# Notebook: a minibinder against an archaeal Hsp90-ATPase-activator-like domain

Target, the Activator of Hsp90 ATPase homologue 1/2-like C-terminal domain-containing protein from Candidatus Heimdallarchaeota archaeon LC_3: MYEMIQEITIESNINNVYDALVEEEQLTQWWTHSVKTKPVIGSTSEFGFYGGQVVFKMTVIDLKKPKSVQWECVGGLPEWVDTKLSFTLKEHENRTVLRFKHLNWKSTENLFGMVNHSWALYLKSLKDFIETGTGAPNTT

Starting binder, the first parent sequence: NKILNDYIKRFRKIAEKAVEEGEEEDIEEAMRELIELMDQFEREIRENPDIESEEEKEKAIEYLRQIALFIYLHLLDILLREKRQQ

A model of the two together, with the target as the first chain:
């Protein structure tokens, strides 16, 4: 099993970063404008892209406020099923270090690299949203 | 499936080259090439005498279609983000 790992520093306190990961209205500001989610373990979140042509369905599997949010992917792209998203946060002074993982991949040969590149774009979107109020979510 | 894997590699190479070159025109051309390549795959699978199961043909086509769609939309996402910076 394979994983991708990225780490970013956000110039904001840990609670602000945690809220941006779990609040539906904030998720629409950095990830995609089509979000349906509840911060409840076992609930299914839906993230729609490209006018609904791709809908990622993900089950919330961890909510440890303010340090951790995790989803398990249950629908969308074939290679995503059974993979997990993990956001872990550590605060140092007035900055938050976010460690992102997309884990449990069966292969790195197909979409793995492009998904990794896409995550870099959206993690930058998240950082920009929190720090400036303006993200770059998927708008289609 | 050797045909499926070959097309996946071809899709990846087209997208990787377009991102590496980075110009809007290169990305737009790659997006057109992906559409043409998907059409070619569908014809090759549907006309393949060695695949007798219509269900097997449709599963292969749908699997690659989902991959091709993601790659296409990934390129579109990059293109739109570059236009916002201009």
């Amino acid at each position: 099993m394979y994983e991708m790992i990225q780490e970013i520093t956000i110039e904001s306190n840990i609670n602000n970063v945690y809220d941006a990961l779990v609040e539906e209205e904030q998720l629409t500001q950095w990830w995609t404008h089509s979000v349906k989610t509840k911060p409840v373990i076992g609930s299914t979140s839906e993230f729609g892209f490209y006018g609904g042509q791709v809908v990622f369905k993900m089950t919330v599997i961890d909510l440890k406020k303010p340090k951790s949010v995790q989803w398990e992917c249950v629908g969308g792209l074939p290679e995503w099923v059974d993979t997990k998203l993990s956001f872990t946060l550590k605060e140092h002074e007035n900055r938050t270090v976010l460690r992102f993982k997309h884990l449990n991949w069966k292969s790195t040969e197909n979409l793995f690299g492009m998904v990794n590149h896409s995550w870099a774009l959206y993690l930058k979107s998240l950082k920009d949203f929190i720090e400036t109020g303006t993200g770059a979510p998927n708008t289609t | 499936n050797k045909i499926l894997n070959d097309y996946i590699k071809r899709f990846r190479k087209i997208a990787e080259k377009a991102v590496e070159e980075g110009e809007e025109e290169d990305i737009e051309e790659a997006m057109r090439e992906l559409i043409e390549l998907m059409d070619q795959f569908e014809r090759e699978i549907r006309e393949n005498p060695d695949i007798e199961s219509e269900e097997e043909k449709e599963k292969a086509i749908e699997y690659l279609r989902q991959i091709a769609l993601f790659i296409y939309l990934h390129l579109l996402d990059i293109l739109l983000r570059e236009k916002r910076q201009q």

Everything below is computed, not measured: a structure prediction model supplied the complexes, and its view of the interface, rather than any assay, settled each outcome.

## Helix 1 and the later turns of helix 3

Trial 1. The thing to know about E16P is that it was predicted to weaken the interaction with the target, so the parent sequence stayed. Position 16, on the binder's helix 1, only grazed the target's Met114 before and after. The modelled losses were nearby: binder Ile8 let go of Asn110 and binder Arg12 of Met114. Proline fits poorly inside a helix, which may have disturbed these neighbors.

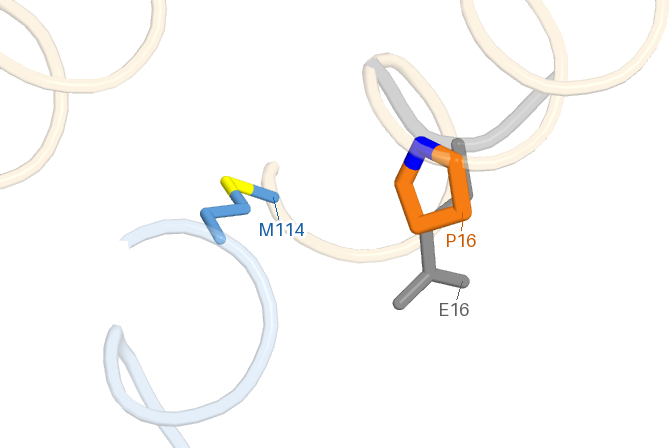
E16P on the binder (old side chain gray, new one orange) near the target's Met114 (blue). In every panel, a dashed line is a polar contact in that particular model; the text counts only contacts that most of the models share.

Trial 2. Re: H74S on this binder, the prediction was much looser binding, and the parent sequence was kept. His74, on helix 3, had rested against the target's Met114, His117 and Ser118 and hydrogen-bonded to His117. With serine, the model could not place the binder reliably, so no new contacts can be read. Serine is probably too small to replace what histidine filled.

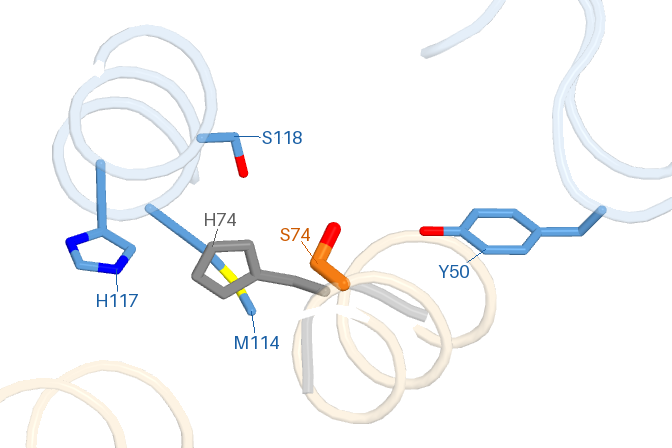
H74S on the binder, with the target's Tyr50, Met114, His117 and Ser118.

Trial 3. With R12K in place, the binder was predicted to underperform the parent sequence, which was retained. Arg12, on helix 1, hydrogen-bonded to the backbone of the target's Glu109 and lay against Asn110 and Met114. Lysine kept all of this and added a hydrogen bond to the backbone of Asn110. The contacts therefore do not explain the drop.

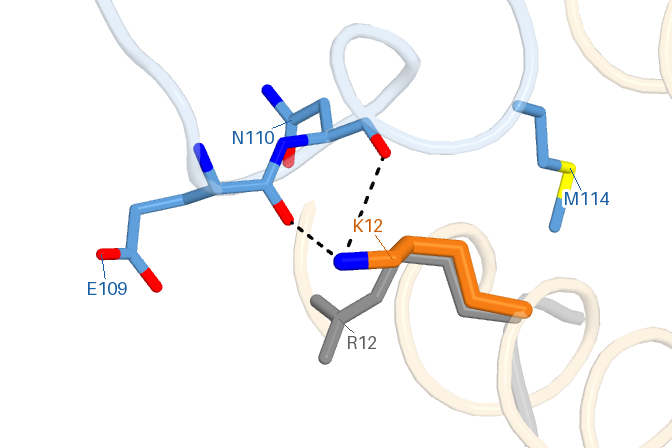
R12K on the binder, with the target's Glu109, Asn110 and Met114.

Trial 4. If I78Q were engineered into this binder, the target was predicted to find it a far looser partner; the parent sequence stood. Ile78, on helix 3, had pressed against the target's His117. The glutamine version gave no dependable arrangement to inspect. A likely reason is that a polar side chain replaced a greasy one at a packed spot.

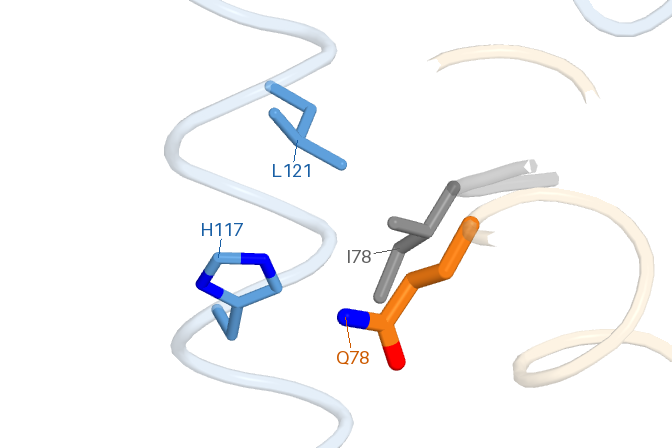
I78Q on the binder, with the target's His117 and Leu121.

Trial 5. Binder with L80Q: predicted to be a hit comparable to the parent sequence, which was not replaced. Leu80, on helix 3, had only a marginal contact with the target's Thr140, and glutamine had an equally marginal one with Thr139. With so little at stake in either case, a neutral result is unsurprising.

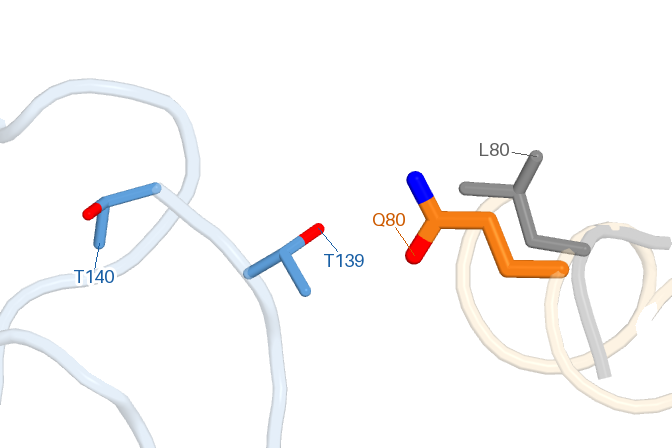
L80Q on the binder, with the target's Thr139 and Thr140.

Trial 6. Introduced into the parent sequence, R81V produced a predicted loss in binding to the target and was not carried forward. Arg81, on helix 3, had hydrogen-bonded to the target's Tyr122 and to the backbone of Ala136, while also lying against Leu121. Valine kept only a faint touch on Leu121. Elsewhere, binder Ile8 lost Asn110, while binder Arg12 gained a hydrogen bond to that residue's backbone. Valine is short and cannot hydrogen-bond through its side chain, which plausibly accounts for the loss.

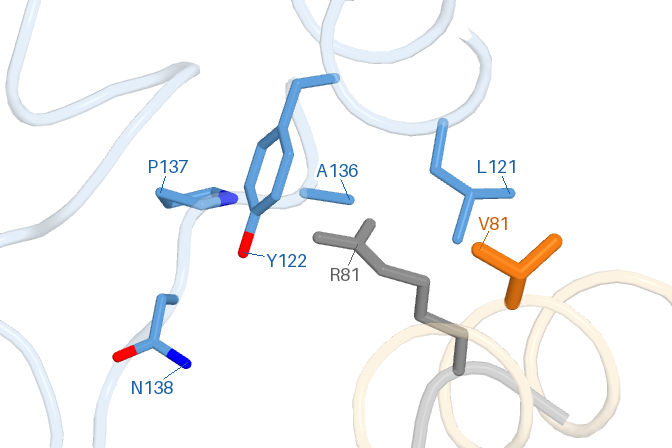
R81V on the binder, with the target's Leu121, Tyr122, Ala136, Pro137 and Asn138.

## The middle of helix 3 and the target's Tyr50

Trial 7. The thing to know about I8V + L69M + F70Y + L73K is that together they were predicted to weaken the interaction greatly, leaving the parent sequence in place. In the parent, binder Ile8 met the target's Asn110, Leu69 met Val54, and Phe70 sat among Leu77, Leu111, Met114 and Val115. Leu73 packed on Tyr50 and hydrogen-bonded to it through its own backbone. The variant had no trustworthy pose. Polar groups added at 70 and 73 may have hurt, but the mutations were not separated.

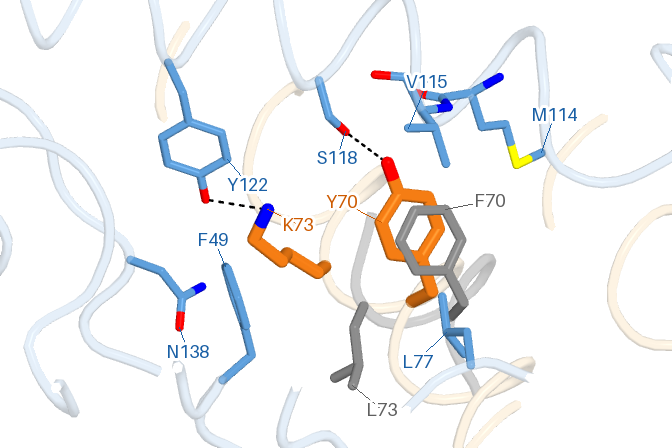
F70Y and L73K on the binder, with target residues including Leu77, Met114 and Val115.

Trial 8. Re: A15Y + F70I + L73P + R84H on this binder, much looser binding was predicted, and the parent sequence remained. Binder Ala15 had touched the target's Met114, and Arg84 had hydrogen-bonded to Thr139; Phe70 and Leu73 had the roles described above. No reliable interface came out of the model. A proline within helix 3 is a plausible culprit, though four changes arrived at once.

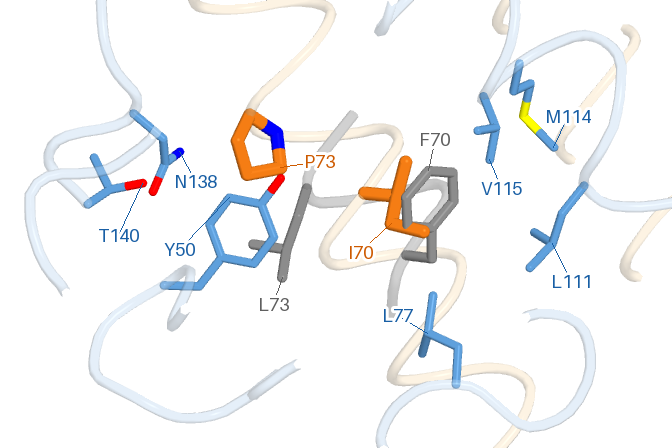
F70I and L73P on the binder, with target residues including Tyr50, Leu77, Leu111 and Met114.

Trial 9. With L73N in place, the binder was predicted to outperform the parent sequence and became the new parent. Asparagine still packed on the target's Tyr50, although the backbone hydrogen bond made by Leu73 was gone. Binder Leu69 now also reached Gln53. A compact polar side chain may simply suit this spot beside a tyrosine better than leucine.

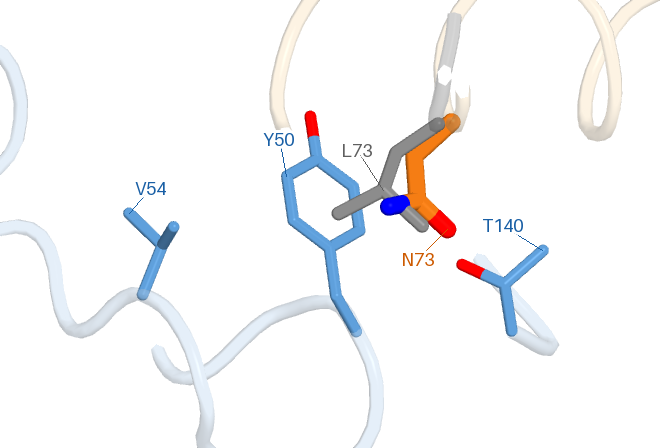
L73N on the binder, with the target's Tyr50, Val54 and Thr140.

Trial 10. If L80E were engineered into this binder, the target was predicted to find it a looser partner, so the parent sequence was unchanged. Leu80 had brushed the target's Thr139 and Thr140; glutamate held no lasting contact. Such a small loss may not be the whole explanation, but a negative charge seems less welcome here than the neutral glutamine of trial 5.

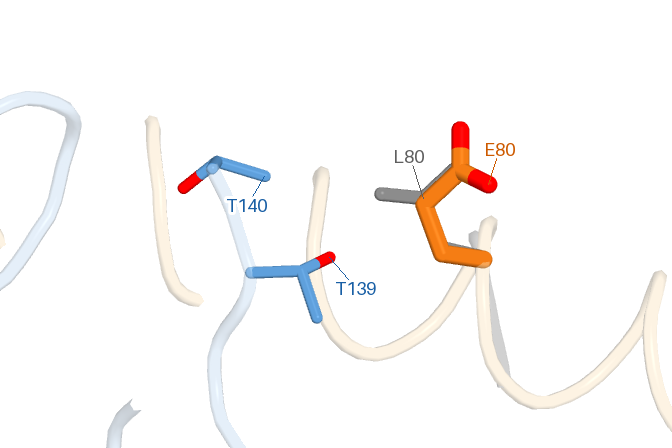
L80E on the binder, with the target's Thr139 and Thr140.

Trial 11. Binder with F70I + H74I + D77H + L80H: predicted to be a much weaker hit than the parent sequence, which was kept. Before the change, binder Phe70 filled the Leu77, Leu111, Met114 and Val115 area of the target, His74 covered Met114, His117 and Ser118, and Asp77 hydrogen-bonded to Tyr122. Afterwards the model was unsure where the binder sat. Losing two aromatic rings may matter, but no single mutation can be blamed.

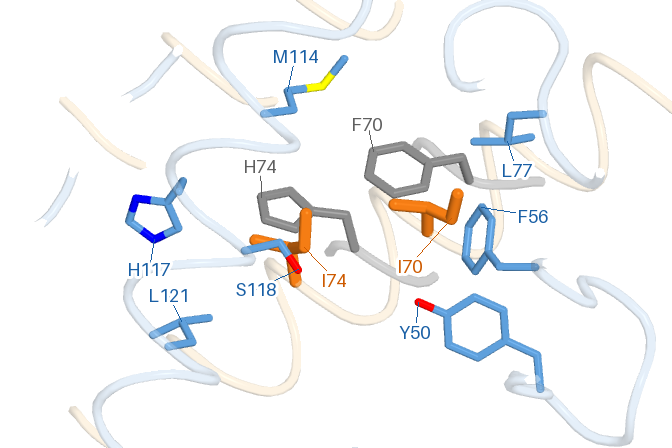
F70I and H74I on the binder, with target residues including Leu77, Met114, His117 and Ser118.

Trial 12. Introduced into the parent sequence, Y72E produced a predicted gain in binding to the target and was carried forward. Tyr72, on helix 3, had no lasting contact. Glutamate packed on the target's Tyr50 and hydrogen-bonded to it. Nearby, binder Phe70 reached Phe56, Leu76 reached Tyr50 and Leu80 settled on Thr140, while His74 lost its hydrogen bond to His117. The new polar pairing with Tyr50 probably contributed.

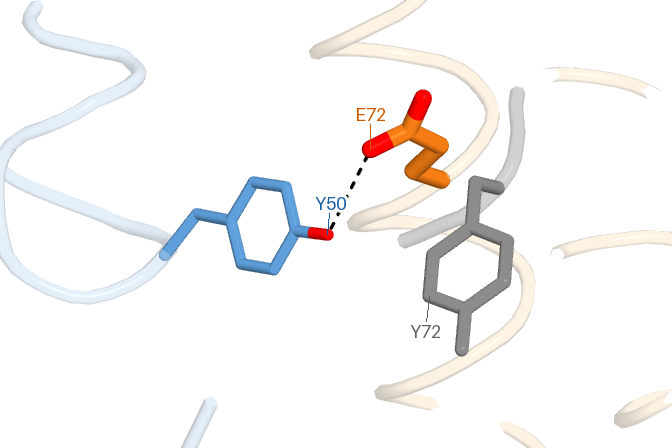
Y72E on the binder, with the target's Tyr50.

## Around the target's Met114, His117 and Tyr122

Trial 13. The thing to know about I8M + Q66Y + N73Y + H74D is that the set was predicted to weaken the interaction severely; the parent sequence stayed. There, binder Ile8 touched the target's Asn110, Gln66 touched Pro78, and His74 covered Met114, His117 and Ser118. Asn73 packed on Tyr50 and Thr140 and hydrogen-bonded to Thr140. The variant's placement was too uncertain to interpret. A charged aspartate beside Met114 looks unfavorable, but its share is unknown.

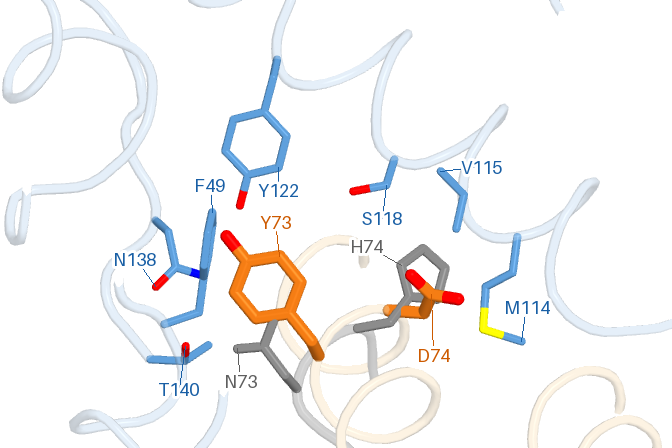
N73Y and H74D, laid onto the parent's pose, with target residues including Met114, Ser118 and Thr140.

Trial 14. Re: I67L + F70I + N73Y + L76H on this binder, far looser binding was predicted, and the parent sequence was kept. Binder Ile67 had met the target's Leu111, Phe70 had packed on Phe56, Leu77, Leu111 and Val115, and Leu76 had joined Asn73 at Tyr50 and Thr140. The model offered no firm interface for the variant. Bulky tyrosine in place of small asparagine may have crowded the site, though the set hides individual effects.

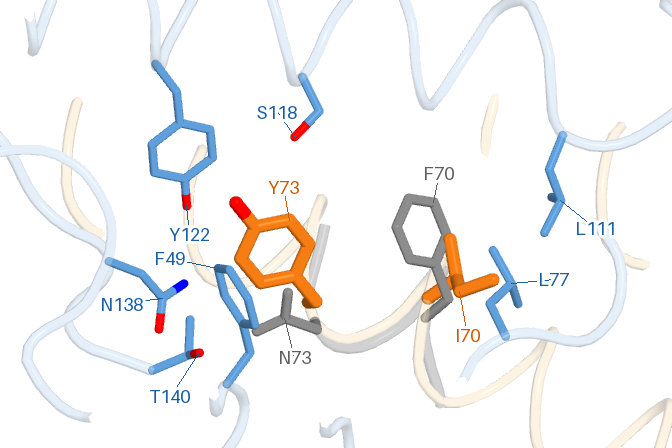
N73Y and F70I, laid onto the parent's pose, with target residues including Leu77, Leu111 and Thr140.

Trial 15. With I8L + D26A + I67T + H74F in place, the binder was predicted to outperform the parent sequence, and all four mutations were carried forward. Leu8 touched the target's Asn110 more lightly than isoleucine had, Thr67 still packed on Leu111, and position 26, on helix 2, had no lasting contact either way. Phe74 kept Met114 and His117 but gave up Ser118. Binder Arg81 gained packing and a hydrogen bond at Tyr122. A greasy aromatic ring against Met114 is a reasonable partial explanation, but the credit cannot be divided.

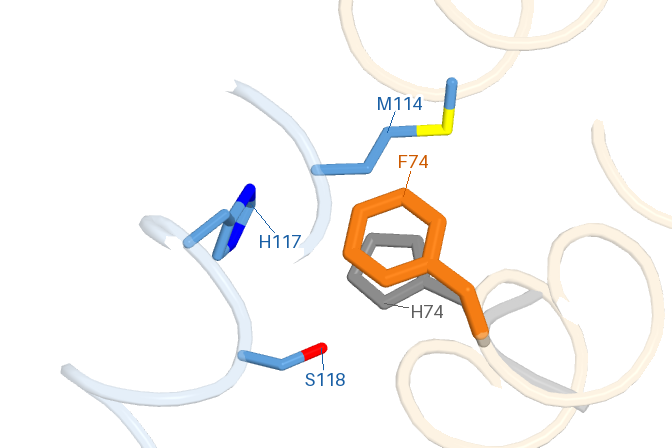
H74F on the binder, with the target's Met114, His117 and Ser118.

Trial 16. If F70S were engineered into this binder, the target was predicted to find it a much looser partner, so the parent sequence held. Phe70 had been packed against the target's Phe56, Leu77, Leu111 and Val115. With serine, no pose could be trusted. Here the change stood alone: a small polar side chain probably cannot fill this greasy pocket.

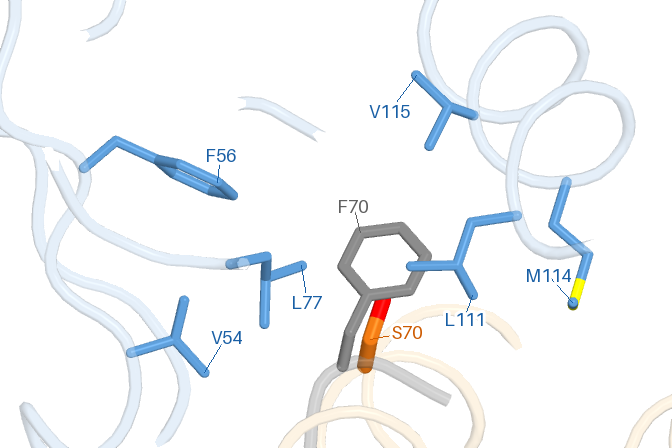
F70S on the binder, with the target's Val54, Phe56, Leu77, Leu111, Met114 and Val115.

Trial 17. Binder with T67I + F74W + L76I + D77V: predicted to be a far weaker hit than the parent sequence, which remained. Ile67 still packed on the target's Leu111, and Trp74 kept Met114 and His117 while adding a hydrogen bond to His117. However, Ile76 lost Tyr50 and Thr140, and Val77 exchanged Asp77's hydrogen bond to Tyr122 for a faint touch on Leu121. Binder Phe70 shifted from Phe56 and Leu111 to Met114, Gln66 from Pro78 to Val54, and Ile78 packed on His117. The lost polar bond at Tyr122 may have counted, among other changes.

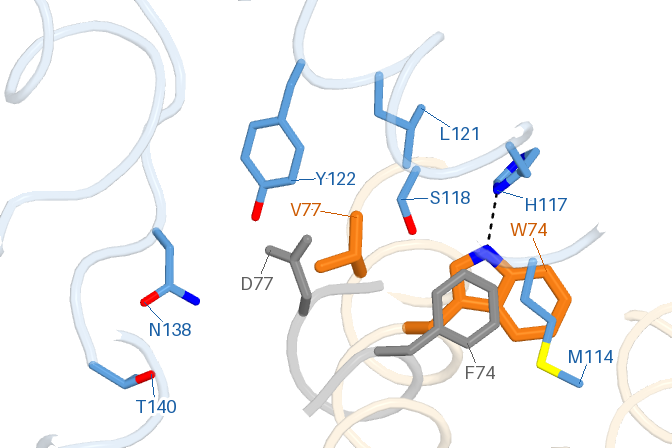
F74W and D77V on the binder, with target residues including Met114, His117, Leu121 and Tyr122.

Trial 18. Introduced into the parent sequence, L8Y + D77L + I78L + L80M produced a large predicted loss in binding to the target and went no further. Several contacts actually grew: Tyr8 packed on the target's Asn110 and Leu111 and hydrogen-bonded to Glu79, Leu77 packed on Leu121 and Tyr122, and Leu78 packed on His117. Against that, Asp77's hydrogen bond to Tyr122, Asn73's to Thr140 and Leu80's packing on Thr140 vanished. Binder Phe70 traded Phe56 for Met114, Gln66 left Pro78, and Leu69 met Val54. Lost polar bonds may outweigh the added packing, but this remains unproven.

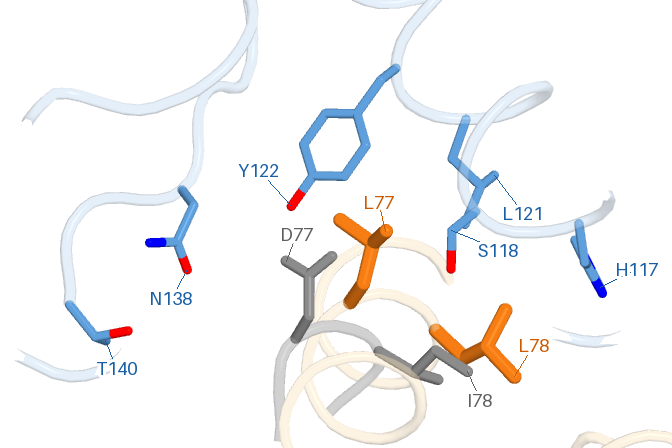
D77L and I78L on the binder, with target residues including His117, Leu121 and Tyr122.

Trial 19. The thing to know about L76S + I78M + R81I + R84P is that the group was predicted to weaken the interaction drastically, and the parent sequence was retained. Binder Leu76 had packed on the target's Tyr50 and Thr140, Ile78 had lightly touched His117 and Leu121, and Arg81 had hydrogen-bonded to Tyr122 and the backbone of Ala136. Arg84 had grazed Ala136, Pro137 and Thr139. The model lost confidence in the whole arrangement. Removing arginine's charge and hydrogen bonds at 81 may have contributed, as in trial 6.

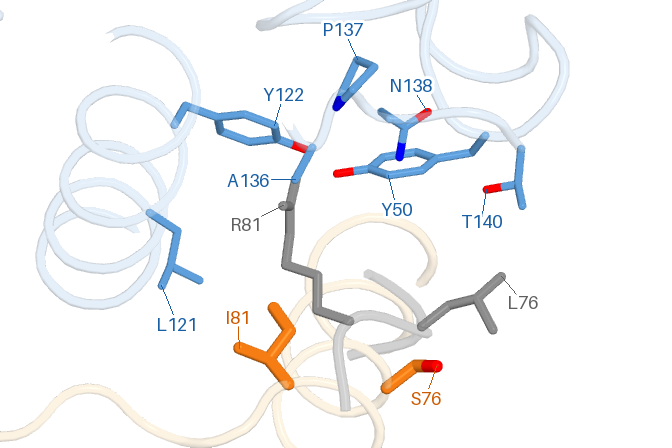
R81I and L76S on the binder, with target residues including Tyr50, Tyr122, Ala136 and Thr140.

## The finished complex

The overall best was the parent sequence set in trial 15. It carries I8L, D26A, I67T, Y72E, L73N and H74F, and is predicted to bind far better than the starting binder.

Final binder: NKILNDYLKRFRKIAEKAVEEGEEEAIEEAMRELIELMDQFEREIRENPDIESEEEKEKAIEYLRQTALFIENFLLDILLREKRQQ

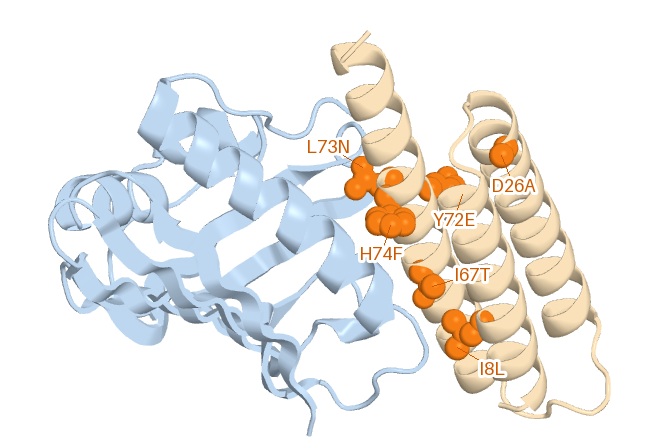
The whole final complex, target pale blue and binder pale orange, with the side chains that differ from the start as orange spheres.

## What this target wants from a binder

The predictions favor a helix 3 that is greasy in the middle and polar around it. Binder position 70 carries the core and calls for phenylalanine, set among the target's Phe56, Leu77, Leu111 and Val115; serine alone was very costly, and isoleucine and tyrosine appeared only in failing groups. Position 74 needs bulk against Met114 and His117. Phenylalanine sits in the best design, though it arrived with other changes, and serine alone did badly. Position 78 favors isoleucine over glutamine.

Around Tyr50, glutamate at 72 and asparagine at 73 each helped on their own. Leucine at 76 packs there too, but was only ever changed within groups. At the Tyr122 side, arginine at 81 is favored over valine. Aspartate at 77 hydrogen-bonds to Tyr122, and every set that replaced it did much worse, though none isolates it. Position 80 tolerated glutamine in the starting binder but not glutamate in the next parent.

On helix 1, arginine at 12 is favored over lysine, for reasons the contacts do not show. Position 67 meets Leu111 as either isoleucine or threonine, so its preference is unsettled.

What to avoid, on these predictions: small or polar replacements at 70, 74 and 78, loss of arginine at 81, and proline at 16. Proline at 73 or 84 is also suspect, though seen only in groups. Extra contacts alone are no guarantee of a better prediction, as trials 3 and 18 showed.